# Nanobody substitutions against a Streptomyces recombinase

The target is a Streptomyces resolvase/invertase-type recombinase catalytic domain-containing protein.

Target sequence: MTRTSTPAVLYICASRSQDVPGVAHERAVQEGRDFAVKNGLRIVAEIVDRYGEPVPQRRAGWLRVREMAEQGEAEVVITRWPNALSPVSEFRHPELDHLGRHGAQLFFSWAPLSAMAGGGGAR

Starting nanobody, numbered sequentially: QLQLVESGGGLVQAGGSMRLSCAASRNIKLYLMGWHRQAPGKQRELVAKIVLALTDYADSVKGRFTISRDNTKNTVYLQMNSLKVEDTAVYYCAAAPGSEKFSYWGQGTQVTVSS

A model of the two together, with the target as the first chain:
């Protein structure tokens, strides 16, 4: 039997505190897992960074996400919404391009499909 | 670059059916794919979109149109049933990587619904 589900990494950057997960963290985890189930995605890792650093490449967790995409371990990156990647759009675009060059794509689990592709995306 | 080519348009009587196809030049498994249309004198509007396992439709076509895709053929379809004269438009296939904006567009195919 061959596994055919798309490998995904759930990336969470929603809490300023590593010691106590907040409501935003718990919501991001649940929404991301629900997104994966609904779309038949296989979550191969759940990676967490503390919210605060706007440059994604300065976060250890995001560097691991980049590495997984580079190595083909993940084809989908799930994150709640654009600010989880960065509140600064100029910092987001290079990361999206990097994922795409390695055959991966980022999806926002918060946005309903009606809001995707220019309706509510933060490109 | 991703290239998109629409086919299947033409003339159809009201109440009829038509299926549009959009062939992509590469794998579209992880792309958001959409059908837009533009009628004379009107702004282009999103008709249907599909990403991963999810679909969404404009209210004006719900229950009549179905978007689908075949990733092994890199092709997206729009099945249009119970066609109305107001469905007359040029239909465009579009693609966006992941949750980004539509950035790849086909040249369009004309659909004309006669009464």
């Amino acid at each position: 039997m061959t596994r055919t589900s798309t490998p995904a990494v759930l990336y969470i950057c929603a809490s300023r505190s590593q010691d106590v997960p907040g409501v935003a963290h718990e919501r991001a985890v649940q929404e991301g897992r629900d997104f994966a189930v609904k779309n038949g995605l296989r979550i191969v890792a759940e990676i967490v960074d503390r919210y605060g650093e706007p440059v994604p490449q300065r976060r250890a967790g995001w560097l691991r996400v980049r590495e997984m995409a580079e190595q083909g371990e993940a084809e989908v990156v799930i994150t709640r919404w654009p600010n989880a990647l960065s509140p600064v759009s100029e910092f987001r675009h290079p990361e999206l391009d990097h994922l795409g060059r390695h055959g991966a794509q980022l999806f926002f689990s918060w946005a309903p499909l009606s809001a995707m592709a220019g309706g509510g995306g933060a490109r | 670059q991703l290239q998109l080519v629409e086919s299947g348009g033409g003339l159809v009587q009201a109440g009829g059916s038509m299926r549009l196809s959009c062939a992509a030049s590469r794998n579209i498994k992880l792309y958001l794919m959409g059908w837009h249309r533009q009628a004379p004198g009107k702004q282009r509007e999103l008709v249907a979109k599909i990403v991963l396992a999810l679909t969404d439709y404009a209210d004006s076509v719900k229950g009549r149109f179905t978007i689908s895709r075949d990733n092994t053929k890199n092709t997206v379809y729009l099945q249009m049933n119970s066609l109305k004269v107001e469905d007359t438009a040029v239909y465009y296939c579009a693609a966006a990587p992941g949750s980004e904006k539509f950035s790849y567009w086909g040249q369009g195919t004309q659909v004309t619904v006669s009464s």

Every structure and outcome here is a computed prediction rather than an experimental measurement.

## CDR2 and CDR3

Problem 1. Binder Asp56, in CDR2, rests against target Leu113. Is the Asp56His variant predicted to bind more tightly than the starting design, our reference?

Solution. No, about as tightly. Histidine keeps that contact and adds target Ser114, while binder Ser99 gains a backbone hydrogen bond to target Ala122. These additions apparently count for little. Only improvements are carried forward, so the reference stands.

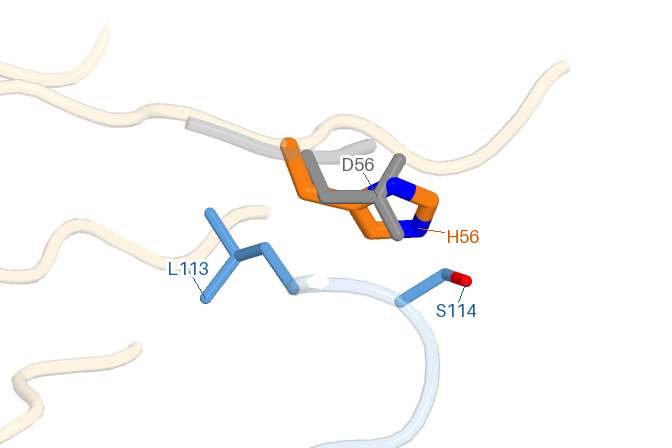
Asp56His beside target Leu113 and Ser114, with the old side chain gray, the new orange and target residues blue. The close-ups each come from a single predicted structure, whose polar contacts are dashed; only those that persist from model to model count as bonds in the text.

Problem 2. In CDR3, Gly98 grazes target Gln105, Leu106 and Phe107, and binder Ser99 contacts target Phe108. Can we order Gly98Ile with Ser99Gly without expecting to lose binding?

Solution. No, predicted binding drops, and the variant cannot be placed reliably. Branched isoleucine may crowd the loop, though either substitution could be responsible.

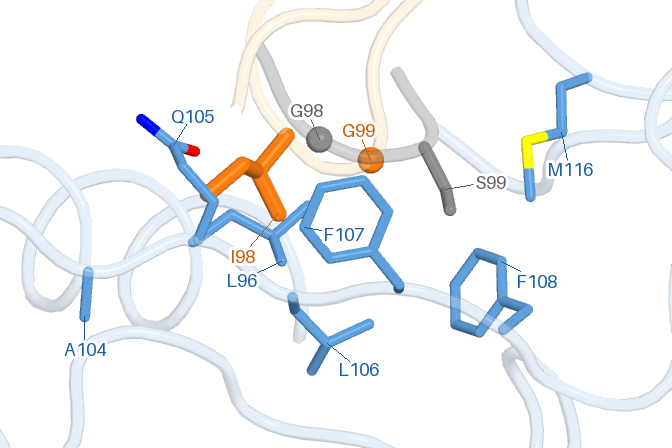
Gly98Ile and Ser99Gly overlaid on the earlier pose, near target Gln105, Phe107 and Phe108.

Problem 3. Binder Pro97, in CDR3, lightly touches target Gln105. How should Pro97Glu rank against the reference?

Solution. Below it in predicted binding, with no dependable pose. So light a contact explains little; proline's ring may instead hold the loop in shape.

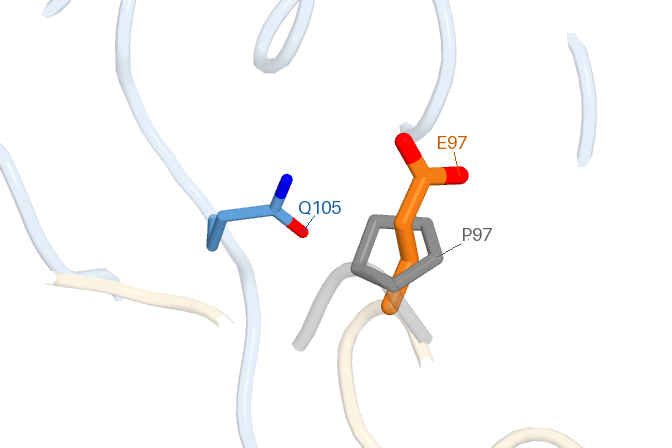
Pro97Glu beside target Gln105.

Problem 4. In CDR2, Leu52 lies against target Phe35, Asn39 and Phe107. Binder Ala53 also touches that asparagine and hydrogen-bonds to it through its backbone. Should we expect Leu52Gln with Ala53Asp to improve the binder?

Solution. No, expect a large decline. No clear pose emerges. Polar and charged groups are costly to strip of water, which probably makes them unsuitable beside these aromatic rings.

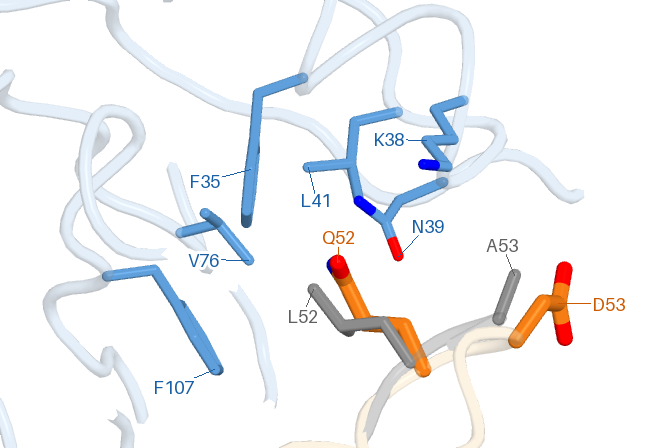
Leu52Gln and Ala53Asp overlaid on the earlier pose, near target Phe35, Asn39 and Phe107.

Problem 5. Binder Ala96, in CDR3, brushes target Ala117. Could Ala96Phe cost the binder some predicted grip?

Solution. No, the modelled grip stays much as before. The pose shifts, and binder residues Phe96, Leu54 and Ser99 meet target Gly119, Phe35 and Gly100, respectively. The backbone of binder Leu30 also hydrogen-bonds to target Gln105. The ring seems to be accommodated without net benefit.

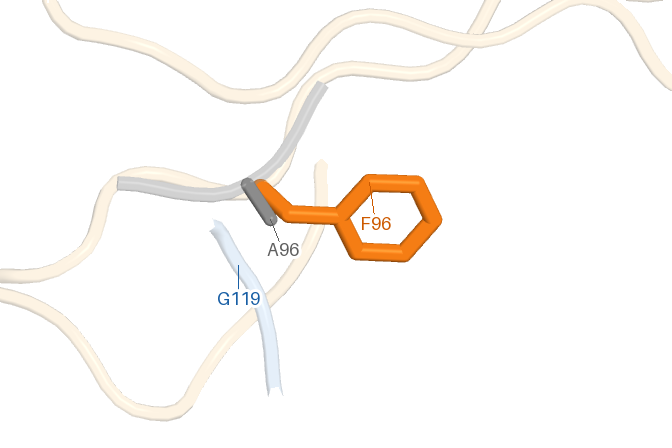
Ala96Phe near target Gly119, with the old binder overlaid on the new pose.

Problem 6. Binder Gly98 skims the target strand around Gln105, and binder Ser99 meets target Phe108. Is Gly98Asn with Ser99Glu predicted to bind more tightly than the reference?

Solution. Yes, more tightly, and this becomes the reference. Asn98 only grazes target Gln105, but Glu99 lies against target Phe107 and Met116 and forms a backbone-to-backbone hydrogen bond with target Ala117. Binder Lys49 also bonds to that alanine's backbone, while binder Val51 loses target Leu113. Better anchoring of the target loop may explain the gain, which belongs to the pair.

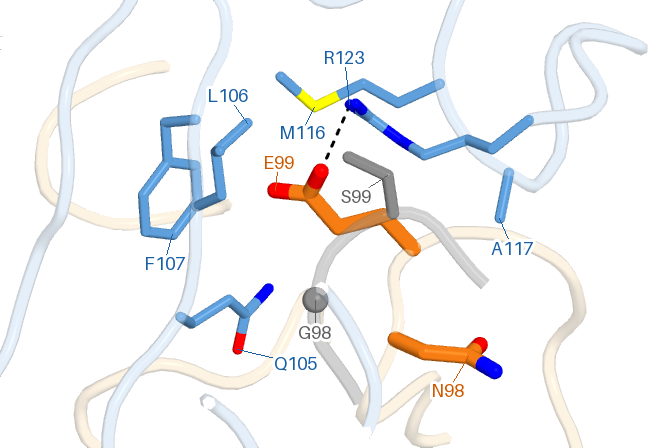
Gly98Asn and Ser99Glu near target Phe107, Met116 and Ala117, with the old binder overlaid on the new pose.

Problem 7. In CDR2, Leu54 contacts target Lys38, Asn39 and Leu113; binder Pro97 grazes target Gln105. Can we order Leu54Ile with Pro97Glu without expecting to lose binding?

Solution. No, predicted binding drops sharply, leaving the pose uncertain. Pro97Glu is already unfavorable alone, so isoleucine's share is unclear.

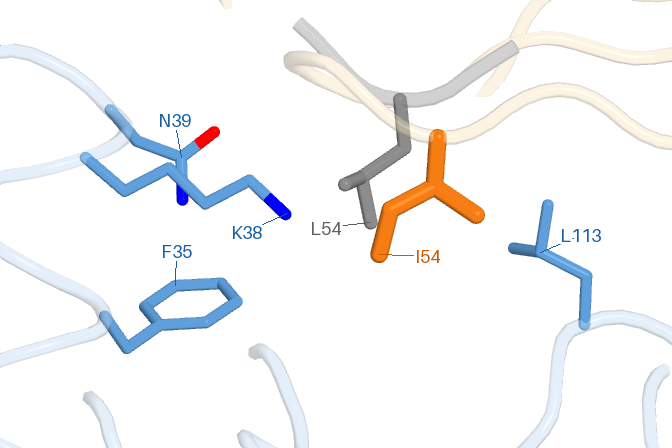
Leu54Ile near target Phe35, Lys38, Asn39 and Leu113.

## CDR2 and the target's aromatic patch

Problem 8. Binder Leu52 nestles among target Phe35, Asn39, Leu41 and Phe107, and binder Leu54 meets target Lys38, Asn39 and Leu113. How should Leu52Arg with Leu54Ala rank?

Solution. Far below the reference in predicted binding, without a reliable pose. Arginine plausibly forces charge into a largely nonpolar patch, while alanine removes packing surface.

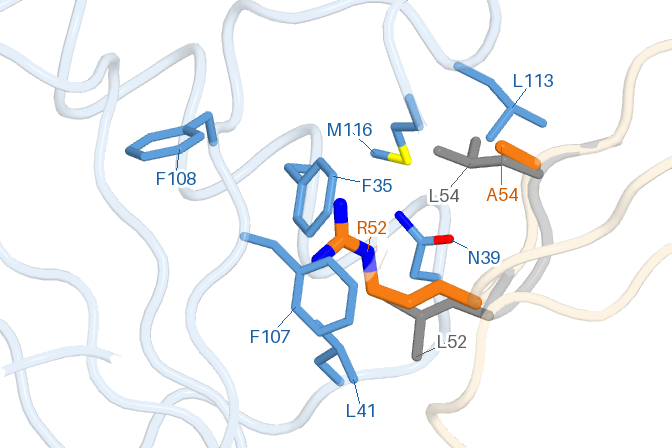
Leu52Arg and Leu54Ala overlaid on the earlier pose, near target Phe35, Phe107 and Leu113.

Problem 9. Binder Val51 sits against target Phe107 and Met116. If we introduce Val51Phe, should we expect improvement?

Solution. No, expect a steep decline. The binder finds no convincing placement. Both side chains are hydrophobic, so size is the likely trouble: the ring may not fit valine's space.

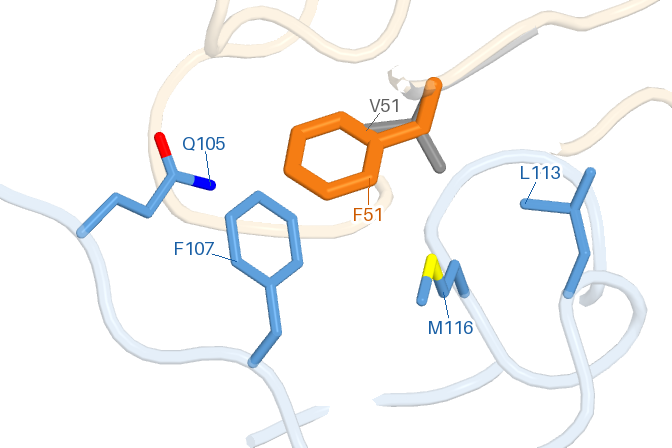
Val51Phe overlaid on the earlier pose, near target Phe107 and Met116.

Problem 10. Binder Leu54 touches target Lys38, Asn39 and Leu113. Could Leu54Met loosen the predicted grip?

Solution. No, the modelled grip tightens, and Met54 joins the reference. It packs against target Phe35 and Leu113. Its flexible, unbranched chain probably fits between these hydrophobic residues better than leucine does.

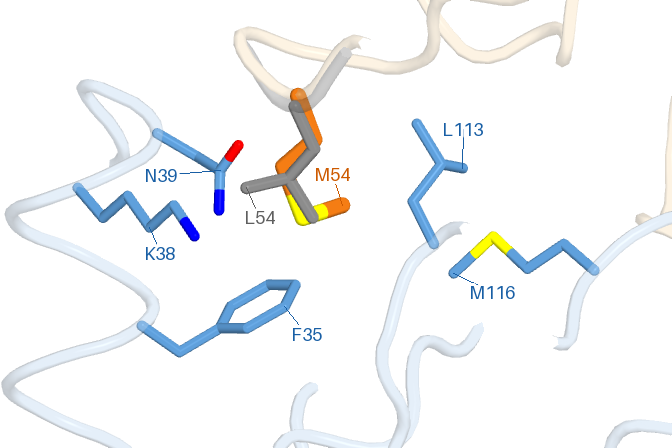
Leu54Met near target Phe35, Lys38 and Leu113.

## CDR1 and the other binding loops

Problem 11. In CDR1, Lys29 forms a salt bridge with target Glu75. In CDR3, Glu100 skims target His93, Ala117, Gly118 and Arg123. Is Lys29Leu with Glu100Asp predicted to bind more tightly than the reference?

Solution. No, far less tightly, and the predicted pose is unresolved. Leucine cannot form the salt bridge, a likely cause, although the shorter aspartate may contribute.

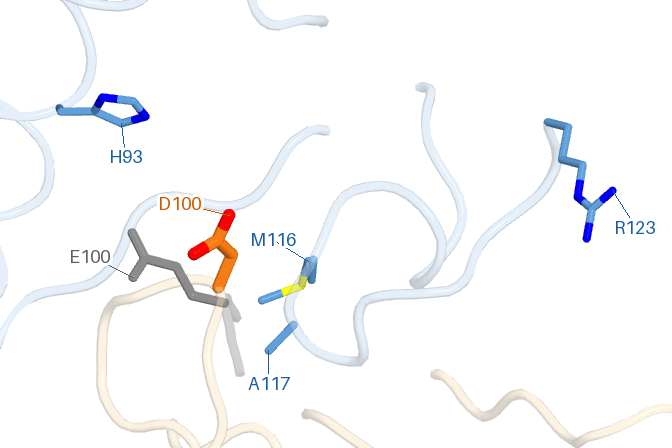
Glu100Asp near target His93, Ala117 and Arg123.

Problem 12. Binder Leu52 occupies the patch around target Phe35 and Phe107, and binder Asp56 touches target Leu113. Can we order Leu52Glu with Asp56Thr and expect binding to hold?

Solution. No, predicted binding falls steeply, with no trustworthy pose. Burying a carboxylate is probably costly. This matches the glutamine and arginine trials at position 52, though each includes a second substitution.

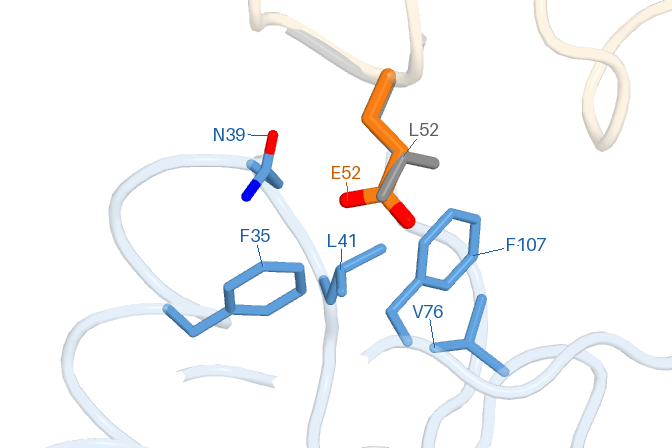
Leu52Glu overlaid on the earlier pose, near target Phe35, Leu41 and Phe107.

Problem 13. In CDR1, Leu30 contacts target Glu75 and Gln105, while binder Leu32 contacts target Met116 and Ala117. Where should Leu30Tyr with Leu32Trp rank?

Solution. Far below the reference in predicted binding. No pose is well supported; one or both aromatic replacements may be too bulky.

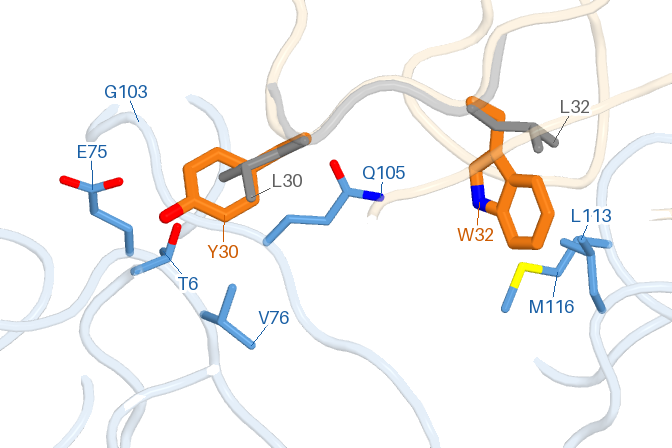
Leu30Tyr and Leu32Trp overlaid on the earlier pose, near target Glu75, Gln105 and Met116.

Problem 14. Binder Lys29 pairs with target Glu75, and binder Met54 lies against target Phe35 and Leu113. Should we expect improvement from Lys29Asn with Met54Val?

Solution. No, expect a large decline, with the binder's placement uncertain. Asparagine lacks lysine's charge and valine lacks methionine's reach; either loss could matter.

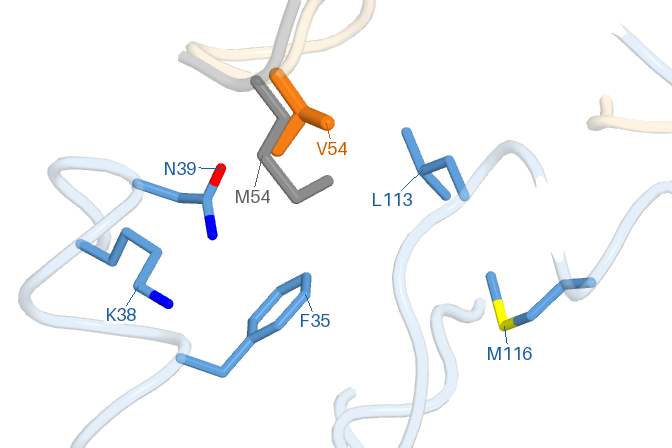
Met54Val near target Phe35 and Leu113.

## Around target Leu113 to Gly118

Problem 15. Binder Glu99 contacts target Phe107 and Met116 and shares a backbone hydrogen bond with target Ala117. Lys101, also in CDR3, has no steady partner. Could Glu99Leu with Lys101His cost some predicted grip?

Solution. No, the modelled grip tightens greatly, and both enter the reference. Leu99 keeps those interactions and adds target Gln105, while His101 merely brushes target Ala117. Leucine probably suits the nonpolar neighbors better than glutamate, though this trial does not separate the substitutions.

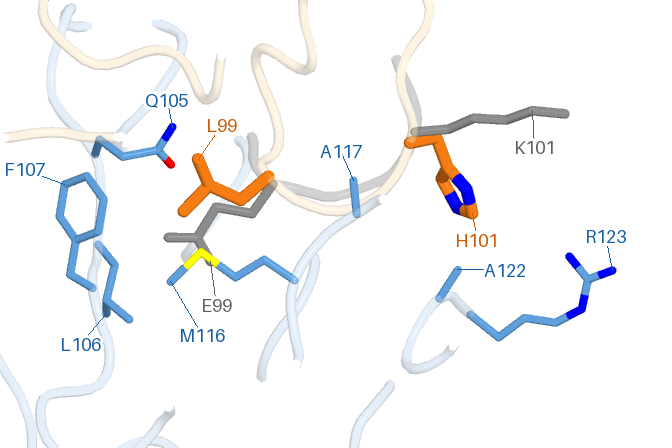
Glu99Leu and Lys101His near target Gln105, Phe107, Met116 and Ala117.

Problem 16. Binder Phe102, in CDR3, rests on target Ala117. Is Phe102Glu predicted to bind more tightly than the reference?

Solution. No, about as tightly. Glutamate retains the contact and hydrogen-bonds to the backbone of target Gly118, perhaps just offsetting the loss of the ring.

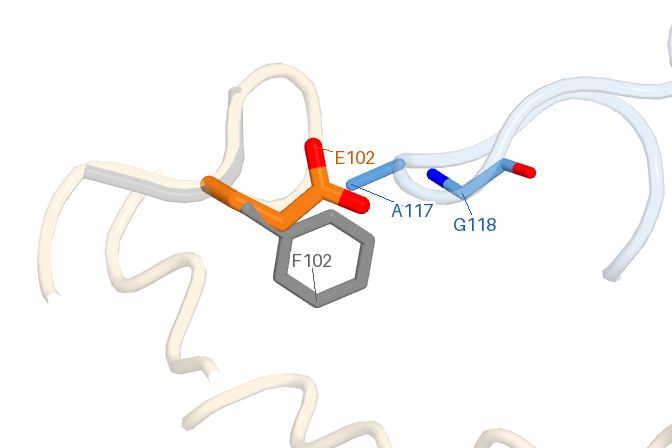
Phe102Glu beside target Ala117 and Gly118.

Problem 17. Binder Leu99 touches target Gln105, Phe107 and Met116, with a backbone bond to target Ala117. Can we order Leu99Ser without expecting a loss?

Solution. No, predicted binding drops. Serine keeps the backbone bond and target Met116, and hydrogen-bonds to target Gln105, but loses target Phe107. Binder Pro97 loses its backbone bond to target Gln105, while binder Glu100 gains a salt bridge with target Arg123. The new polar contacts apparently cannot replace leucine's packing.

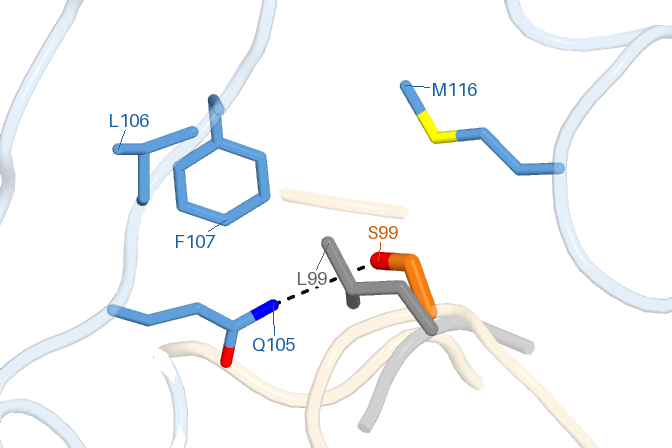
Leu99Ser near target Gln105, Phe107 and Met116.

Problem 18. Binder Glu100 grazes target Ala117. How should Glu100Ile rank against the reference?

Solution. About level in predicted binding. Isoleucine only skims target Ala115 and Ala117. Binder Met54 gains target Pro112, binder Lys49 loses its bond to target Met116, and binder Asp56 leaves target Leu113. Position 100 seems too peripheral for its charge to matter much.

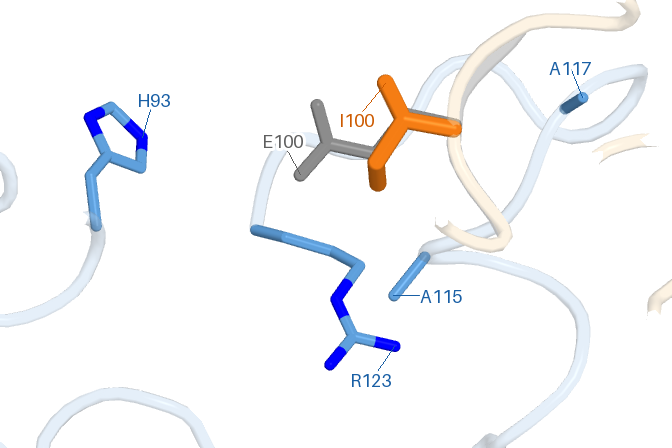
Glu100Ile near target Ala115 and Ala117.

Problem 19. Binder Ile50, in CDR2, scarcely reaches target Leu113. If we introduce Ile50Val, should we expect improvement?

Solution. No, expect no meaningful change. Valine makes no lasting target contact, and binder Leu30 gains a backbone hydrogen bond to target Gln105. Isoleucine's extra carbon presumably contributes little.

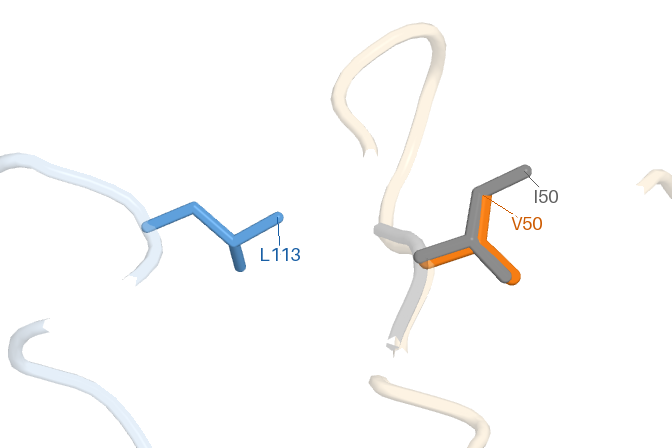
Ile50Val near target Leu113.

## The whole interface

The best design comes from trial 15. It carries Leu54Met, Gly98Asn, Ser99Leu and Lys101His relative to the start, ranks far above it in predicted binding, and has a confidently modelled interface.

Final sequence: QLQLVESGGGLVQAGGSMRLSCAASRNIKLYLMGWHRQAPGKQRELVAKIVLAMTDYADSVKGRFTISRDNTKNTVYLQMNSLKVEDTAVYYCAAAPNLEHFSYWGQGTQVTVSS

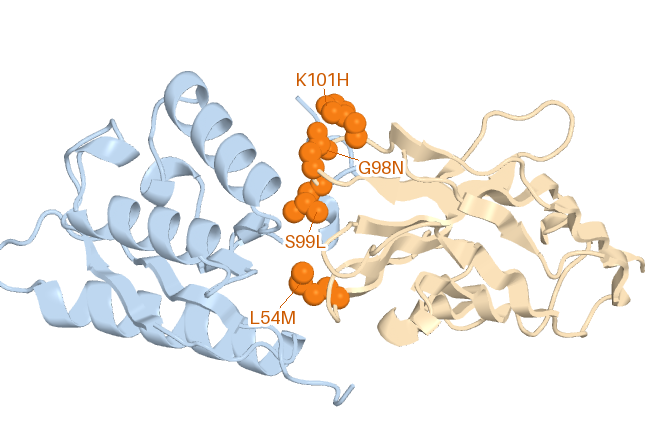
The final complex, with the target pale blue, the binder pale orange and side chains that differ from the start as orange spheres.

The predictions favor medium-sized hydrophobic side chains on the target surface formed by Phe35, Phe107, Leu113 and Met116. Single substitutions support compact Val51, flexible Met54 and nonpolar Leu99 in the binder. Paired substitutions suggest keeping its Leu30, Leu32 and Leu52 as well.

Polar anchors surround this packing in the favored model. Binder Lys29 supplies a positive charge for target Glu75, and binder Lys49 bonds to the target backbone at Leu113, Met116 and Ala117. The backbones of binder Ala53, Pro97 and Leu99 bond to target Asn39, Gln105 and Ala117, respectively.

Binder positions 50, 56, 96, 100 and 102 tolerate the single substitutions tried, but extra contacts alone bring no predicted gain. The predictions disfavor phenylalanine at 51, glutamate at 97 and serine in place of Leu99. With less certainty about the individual cause, they also disfavor polar or charged residues at 52, large aromatics at 30 and 32, and losing the charge at 29.